Designing a minibinder for an InsH transposase domain protein

The binder covers a largely hydrophobic patch of helices, edged with charged residues, and a neighboring strand. This surface belongs to the target, Transposase InsH N-terminal domain-containing protein. All structures and binding effects here are computed and await experimental testing.

Target sequence: MDFVSGINRDQIVMVDFEAKVETGSWARKIDLLVEALPISELGFNNSINKKGRPRYRSQDMLKLVLYGYRKKIFSNKQLEEACRINIEVIWLLRGLRPSISKISSFKRNNCKEITRINLFFLRLIKEMNLVDGKIIDTDSFKSRVSLNYKK

Starting binder: DKKGFRVSASLRKKDGKATATVTVKDKDGKVVAEVTVTSDKGSVDAALKALLILLVIALHLGDKKLVRLVIRQIFKLEKDRNLDFDFDFRYFN

Backbone model:
Amino acid sequence: MDFVSGINRDQIVMVDFEAKVETGSWARKIDLLVEALPISELGFNNSINKKGRPRYRSQDMLKLVLYGYRKKIFSNKQLEEACRINIEVIWLLRGLRPSISKISSFKRNNCKEITRINLFFLRLIKEMNLVDGKIIDTDSFKSRVSLNYKK
Amino acid sequence: DKKGFRVSASLRKKDGKATATVTVKDKDGKVVAEVTVTSDKGSVDAALKALLILLVIALHLGDKKLVRLVIRQIFKLEKDRNLDFDFDFRYFN
């Protein structure tokens, strides 16, 4: 009787991250959301350093922070680790690996802006949870959703 | 790989409540999502909630252009907080 076999660790394999991150995952939703946000109007600084190391885009750092909030990854150490080992985070940040210090600085320097976006993100999730129906892709039958708010 | 969606969202005020309807159709005219939102808090609140639901749908569909347009409407509405009695949003992919 044979067991289910794994791969040979000695061989070189290609990993398709695009295939590994499921359609409809929160990684893909966060990517779409953050790339569509009016980053400069929201107060984030995306200017390029004239000297020294290039900075990370605020969008990339925000993707990491929002993914952490959605997945309950709160500490900067755990966020840094996710950039190294979590396939969804590797996909979302396109392989970028900000240090713990860079994550800490981003959160500190953009506290108001991140708080505003977190509140928007929580409202978005709240509306999803209040929907009494399904979000359906193009291959599904239609559904009906009704929301009634008191006040 | 384009999905070809048509989206409409409209808002009407009736009996002291604002009701918004969001309809998503595929390229063949088949309804793939339909959402009704009612709010006691006024037309701006109903429109914001309807736009948030539309954003959820757009994120699920993976339609980058629709996501951007809806987000722009949400932030414009929060800034201006002005609506006519009716609100119409149309999108064709």

Each mutant of the binder is built on and compared with the reference, the best design so far.

Problem: Leu61 has no steady contact, while Phe75 rests on target Leu37, Pro38 and Leu42. Does the Leu61→Phe, Phe75→Tyr mutant show enhanced predicted affinity?

Solution: No, diminished. The binder shifts, and its Tyr75 meets target Pro38 and Glu41, leaving both leucines. The added hydroxyl may suit this greasy site poorly.

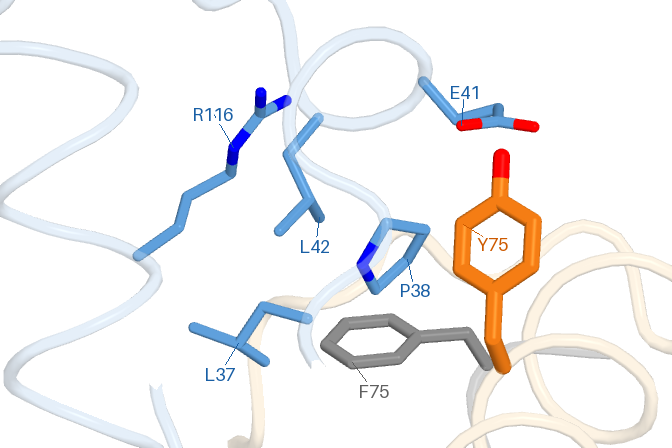
Phe75→Tyr near target Leu37, Pro38 and Leu42, with the old side chain gray, the new orange and the target blue. Dashes in these pictures mark polar contacts in a single prediction; the text goes by what most predictions agree on, which may be fewer bonds.

Problem: Glu34 grazes target Arg144 and Val145, Thr38 and Lys49 contact target Tyr149, and Leu61 is unengaged. Would Glu34→Asp, Thr38→Tyr, Lys49→Thr and Leu61→Trp make a stronger or weaker candidate?

Solution: Neither; it is predicted to be about equivalent. Binder Asp34 forms a salt bridge with target Arg144, but position 38 loses its backbone hydrogen bond. Gains and losses may cancel.

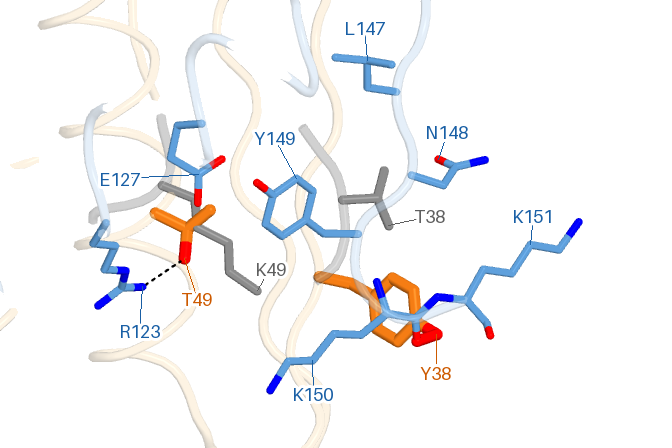
Thr38→Tyr and Lys49→Thr near target Arg123 and Tyr149.

Problem: Thr36 pairs with the backbone of target Leu147, Ile57 lacks steady contact, Leu59 touches target Leu32 and Leu124, and Phe75 covers target Leu37. Would Thr36→Ala, Ile57→Val, Leu59→Phe and Phe75→Tyr be expected to raise or lower binding?

Solution: Lower it greatly, most likely. The pose changes, the backbone pairing disappears, and the new rings miss target Leu124 and Leu37. Disruption of both strand and helix contacts probably contributes.

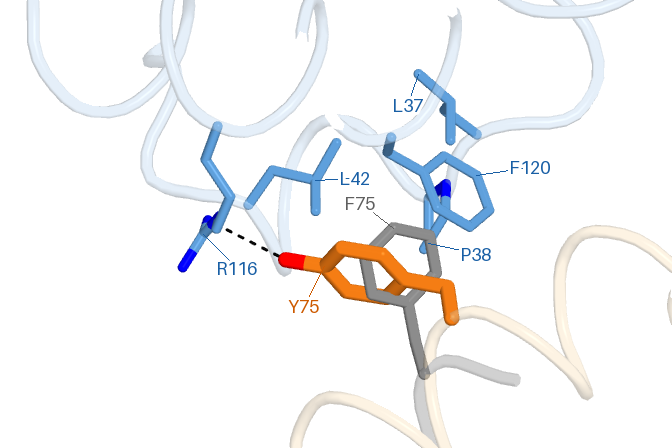
Phe75→Tyr near target Leu37, Leu42 and Phe120.

Problem: Leu55 lies against target Phe120 and Leu124, and Ile57 has no steady partner. Do Leu55→Ile and Ile57→Val push predicted affinity up or down?

Solution: Down, sharply. Binder Ile55 keeps both partners and Val57 gains none, so the contacts do not explain so large a drop.

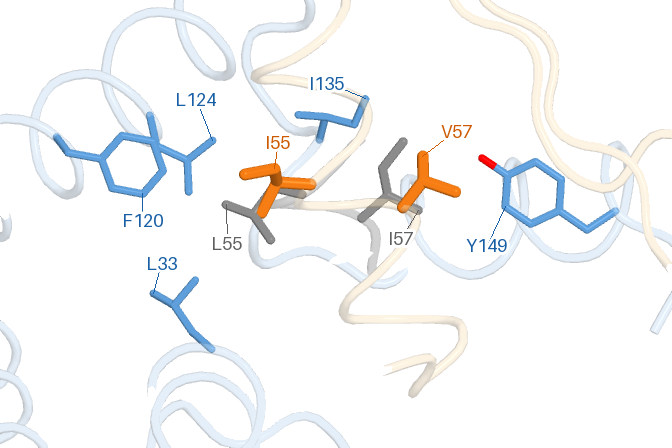
Leu55→Ile and Ile57→Val with target Leu33, Phe120 and Leu124.

Problem: Val35 touches target Val145, Leu55 and Phe75 cover the hydrophobic patch, and Ile57 is unengaged. If I introduce Val35→Ile, Leu55→Arg, Ile57→Val and Phe75→Tyr, does predicted binding go down?

Solution: Yes, it drops steeply, and no reliable bound arrangement emerges. Burying arginine's charge beside target Phe120 and Leu124 is one plausible cause.

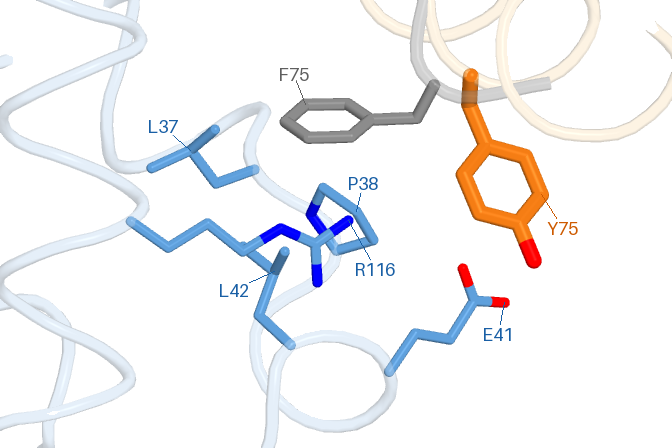
Phe75→Tyr, laid onto the earlier design's pose, near target Leu37, Pro38 and Leu42.

Problem: Phe5 has no steady contact, and Asp40, in a loop, brushes target Lys151. Does the Phe5→Asn, Asp40→Tyr mutant show enhanced computed affinity?

Solution: No, diminished. Tyr40 reaches target Lys150, but the binder moves. Target Arg123 loses its salt bridge to binder Glu78 and ends up near binder Lys49, which may repel it.

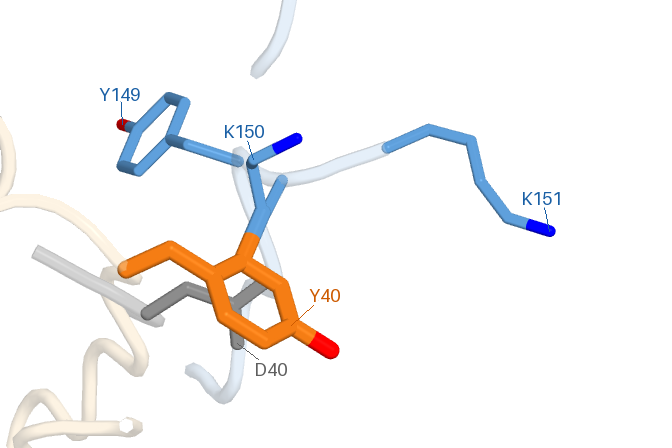
Asp40→Tyr near target Tyr149, Lys150 and Lys151.

Problem: Asp40 and Lys41 lie by target Lys151, Leu52 touches target Phe120 and Glu127, and Glu78 pairs with target Arg123. Would Asp40→Glu, Lys41→Asp, Leu52→Phe and Glu78→His make a stronger or weaker candidate?

Solution: Weaker, by prediction. In a shifted pose, Phe52 adds target Arg123 and Leu124 as partners. Losing the loop contacts and the salt bridge may outweigh that gain.

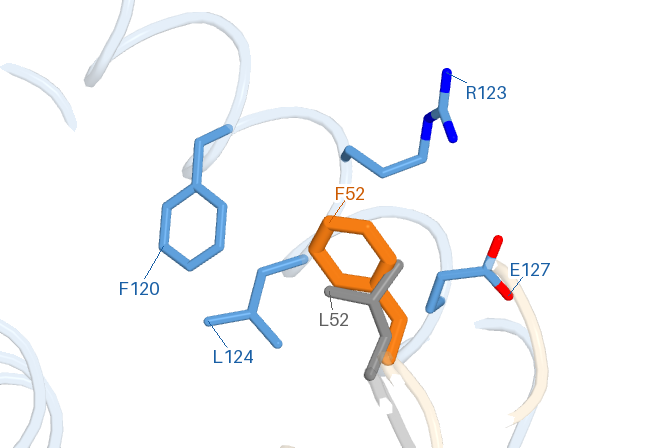
Leu52→Phe with target Phe120, Arg123, Leu124 and Glu127.

Problem: Gly4 and Ser39 lack steady contacts, Thr36 bonds to target Leu147, and Leu52 touches target Phe120 and Glu127. Would Gly4→Pro, Thr36→Ile, Ser39→Gly and Leu52→Phe be expected to raise or lower binding?

Solution: Raise it, most likely, and this mutant becomes the reference. Phe52 spans target Phe120, Arg123, Leu124 and Glu127, while Ile36 pairs with the backbone of target Arg144. Binder Lys49 and Arg72 gain salt bridges to target Glu127 and Glu41, respectively. The broad ring and rearranged strand may both help, though neither is tested alone.

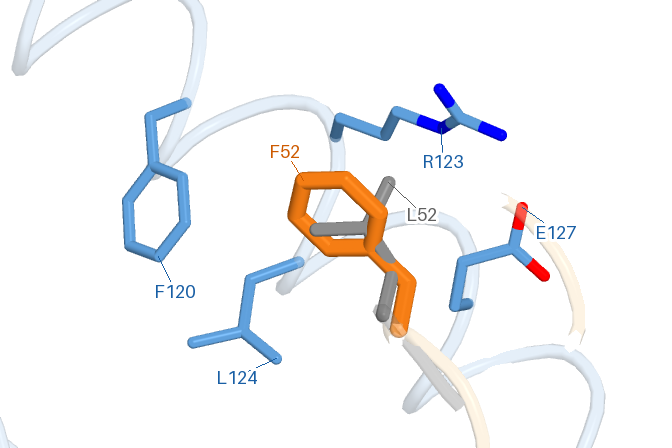
Leu52→Phe beside target Phe120, Arg123, Leu124 and Glu127.

Problem: Ala46 grazes target Phe141, and Ile71, on the second helix, meets target Leu33, Ala36 and Leu37. Do Ala46→Val and Ile71→Val push modelled affinity up or down?

Solution: Up, and both join the reference. Val46 has no steady contact, and Val71 keeps target Ala36 and Leu37. Binder Leu59, Arg72 and Phe75 gain contacts, so the smaller residue at 71 may let the helices settle better.

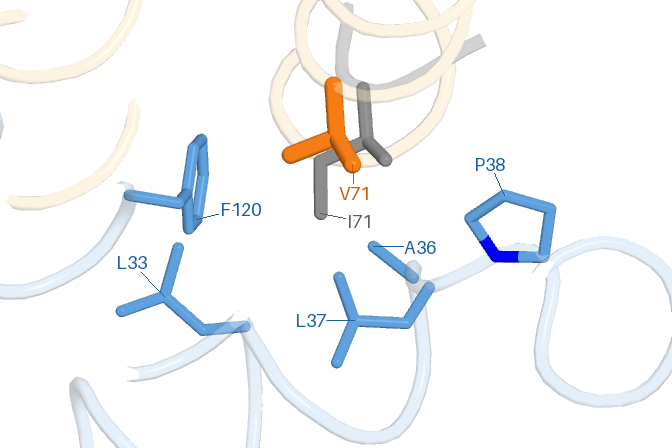
Ile71→Val near target Leu33, Ala36 and Leu37.

Problem: Val32 touches target Tyr149, Thr38 brushes target Ser140, Lys49 pairs with target Glu127, and Tyr91 is unengaged. If I introduce Val32→Asn, Thr38→Val, Lys49→Trp and Tyr91→Trp, does predicted binding go down?

Solution: Yes, it drops greatly. Trp49 hydrogen-bonds to target Glu127 but cannot form a salt bridge. The binder shifts and its His60 leaves target Met128 and Asp132, losses that new backbone bonds from binder Val38 apparently cannot offset.

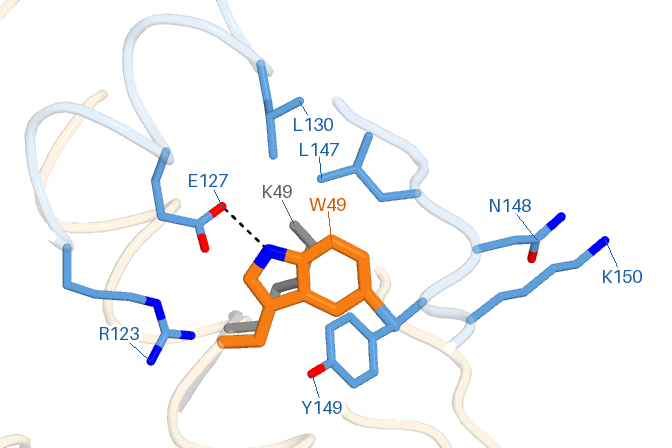
Lys49→Trp near target Glu127, Leu147 and Tyr149.

Problem: Asp40 now has no steady contact, and Leu48 skims target Arg123. Does the Asp40→Ser, Leu48→Ile mutant show enhanced predicted affinity?

Solution: No, comparable, so the reference stays. Ser40 gains a backbone bond to target Ser140, perhaps offset by lost hydrophobic contacts elsewhere.

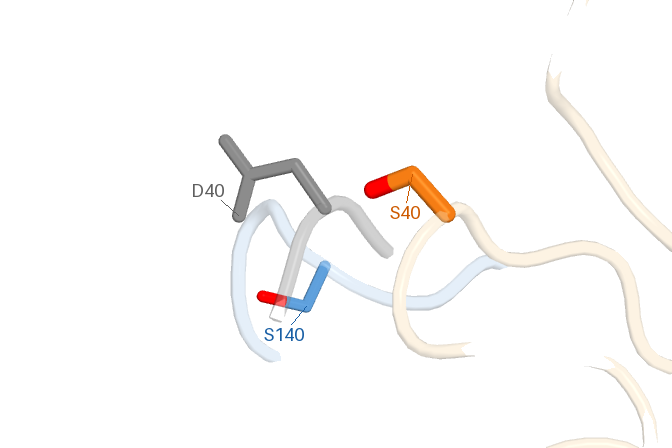
Asp40→Ser beside target Ser140.

Problem: Val32 touches target Tyr149, Ile36 grazes target Lys142, Val56 meets target Glu127, Met128 and Val131, and Phe75 nestles among target residues including Leu37, Leu42 and Phe120. Would Val32→Phe, Ile36→Gln, Val56→Tyr and Phe75→Val make a stronger or weaker candidate?

Solution: Weaker, the prediction suggests. Tyr56 hydrogen-bonds to target Asp132 and the strand gains backbone bonds, but Val75 reaches only target Pro38. Vacating the ring's site probably costs more than the bonds return.

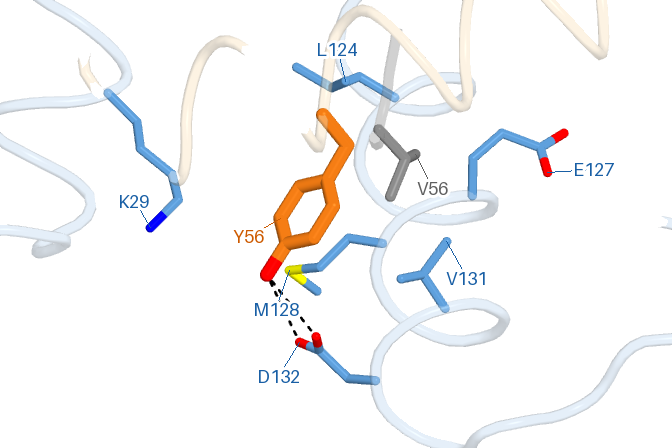
Val56→Tyr near target Met128, Val131 and Asp132.

Problem: Phe5 and Val35 are unengaged, His60 touches target Met128 and hydrogen-bonds to target Asp132, and Lys64 rests on target Leu32. Would Phe5→Val, Val35→Glu, His60→Ile and Lys64→Tyr be expected to raise or lower binding?

Solution: Lower it, most likely. Tyr64 adds contacts with target Glu35 and Ala36, but the pose shifts. Isoleucine cannot replace the histidine's hydrogen bond, which may contribute.

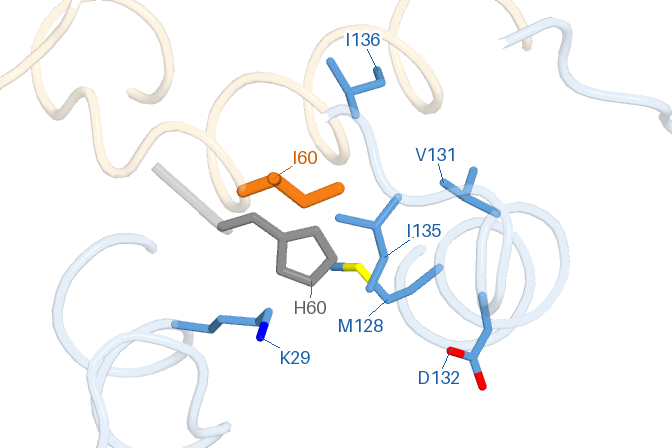
His60→Ile near target Met128, Val131 and Asp132.

Problem: Val35 is unengaged, Lys49 meets target Glu127 and Phe141, Leu61 touches target Tyr149, and Ile74 rests on target Phe120. If I introduce Val35→Leu, Lys49→Arg, Leu61→Ala and Ile74→Arg, does computed binding go down?

Solution: Yes, it falls sharply. The binder moves and its Ala61 makes no steady contact. Arg49 keeps the salt bridge but approaches target Arg123, while Arg74 puts a charged residue against target Phe120. Both placements are plausibly unfavorable.

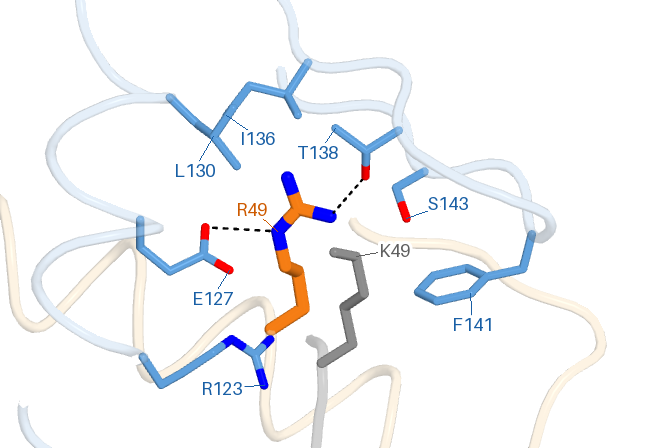
Lys49→Arg near target Arg123, Glu127 and Phe141.

Problem: Val32 touches target Tyr149, and Gly42, in a loop, has no steady partner. Does the Val32→Leu, Gly42→Ser mutant show enhanced predicted affinity?

Solution: No, comparable, and neither mutation is kept. Binder Leu32 gains a backbone bond to target Asn148, but some contacts with target Met128 and Phe141 lapse, seemingly an even trade.

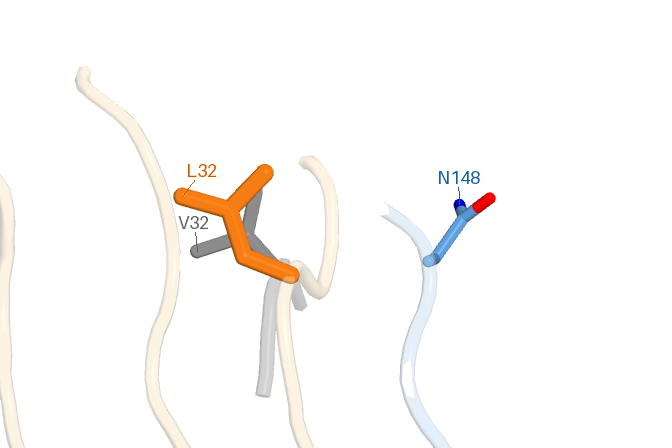
Val32→Leu beside target Asn148, with the old binder laid onto the new pose.

Problem: Phe52 spans target Phe120, Arg123, Leu124 and Glu127, and Val71 touches target Ala36 and Leu37. Would Phe52→Ile and Val71→Ile make a stronger or weaker candidate?

Solution: Weaker, as modelled. Ile71 regains target Leu33, but Ile52 misses target Phe120, and binder Leu59 and His60 leave target Met128. This suggests a preference for the ring at 52, the smaller residue at 71, or both.

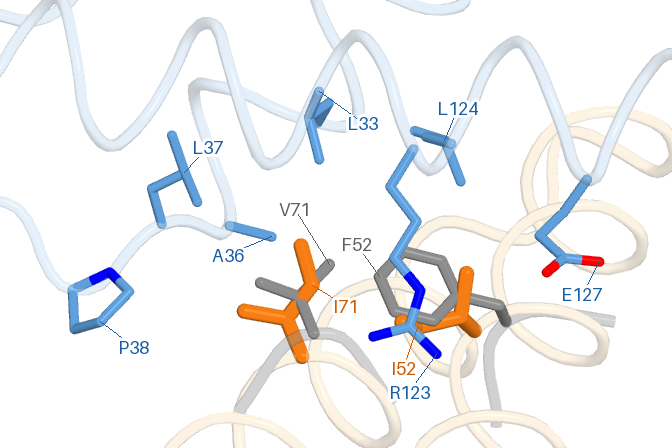
Phe52→Ile and Val71→Ile with target Leu33, Leu37, Arg123 and Leu124.

The best design carries Gly4→Pro, Thr36→Ile, Ser39→Gly, Ala46→Val, Leu52→Phe and Ile71→Val, and is predicted to bind far better than the start.

Final binder: DKKPFRVSASLRKKDGKATATVTVKDKDGKVVAEVIVTGDKGSVDVALKALFILLVIALHLGDKKLVRLVVRQIFKLEKDRNLDFDFDFRYFN

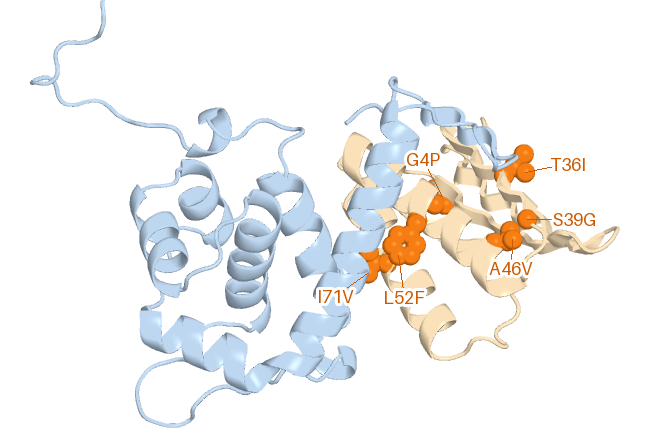
The final complex, with the target pale blue, the binder pale orange and side chains that differ from the start as orange spheres.

The predictions favor an interface carried by the binder's two helices, though mutations came in groups and individual roles are inferred. They favor phenylalanine at 52 against target Phe120 and Leu124, and at 75 among target Leu37, Leu42, Ile117 and Phe120. Aliphatic binder residues Leu55, Val56, Leu59, Val71 and Ile74 fill in around the rings. At the polar edge, binder Lys49 pairs with target Glu127, and binder His60 with target Asp132.

They disfavor mutants with tyrosine or valine at 75, arginine at hydrophobic positions 55 or 74, positive charge crowding target Arg123, or the seemingly mild pair Leu55→Ile and Ile57→Val. Extra backbone bonds along the target's strand bring no predicted gain when helix contacts are lost in exchange.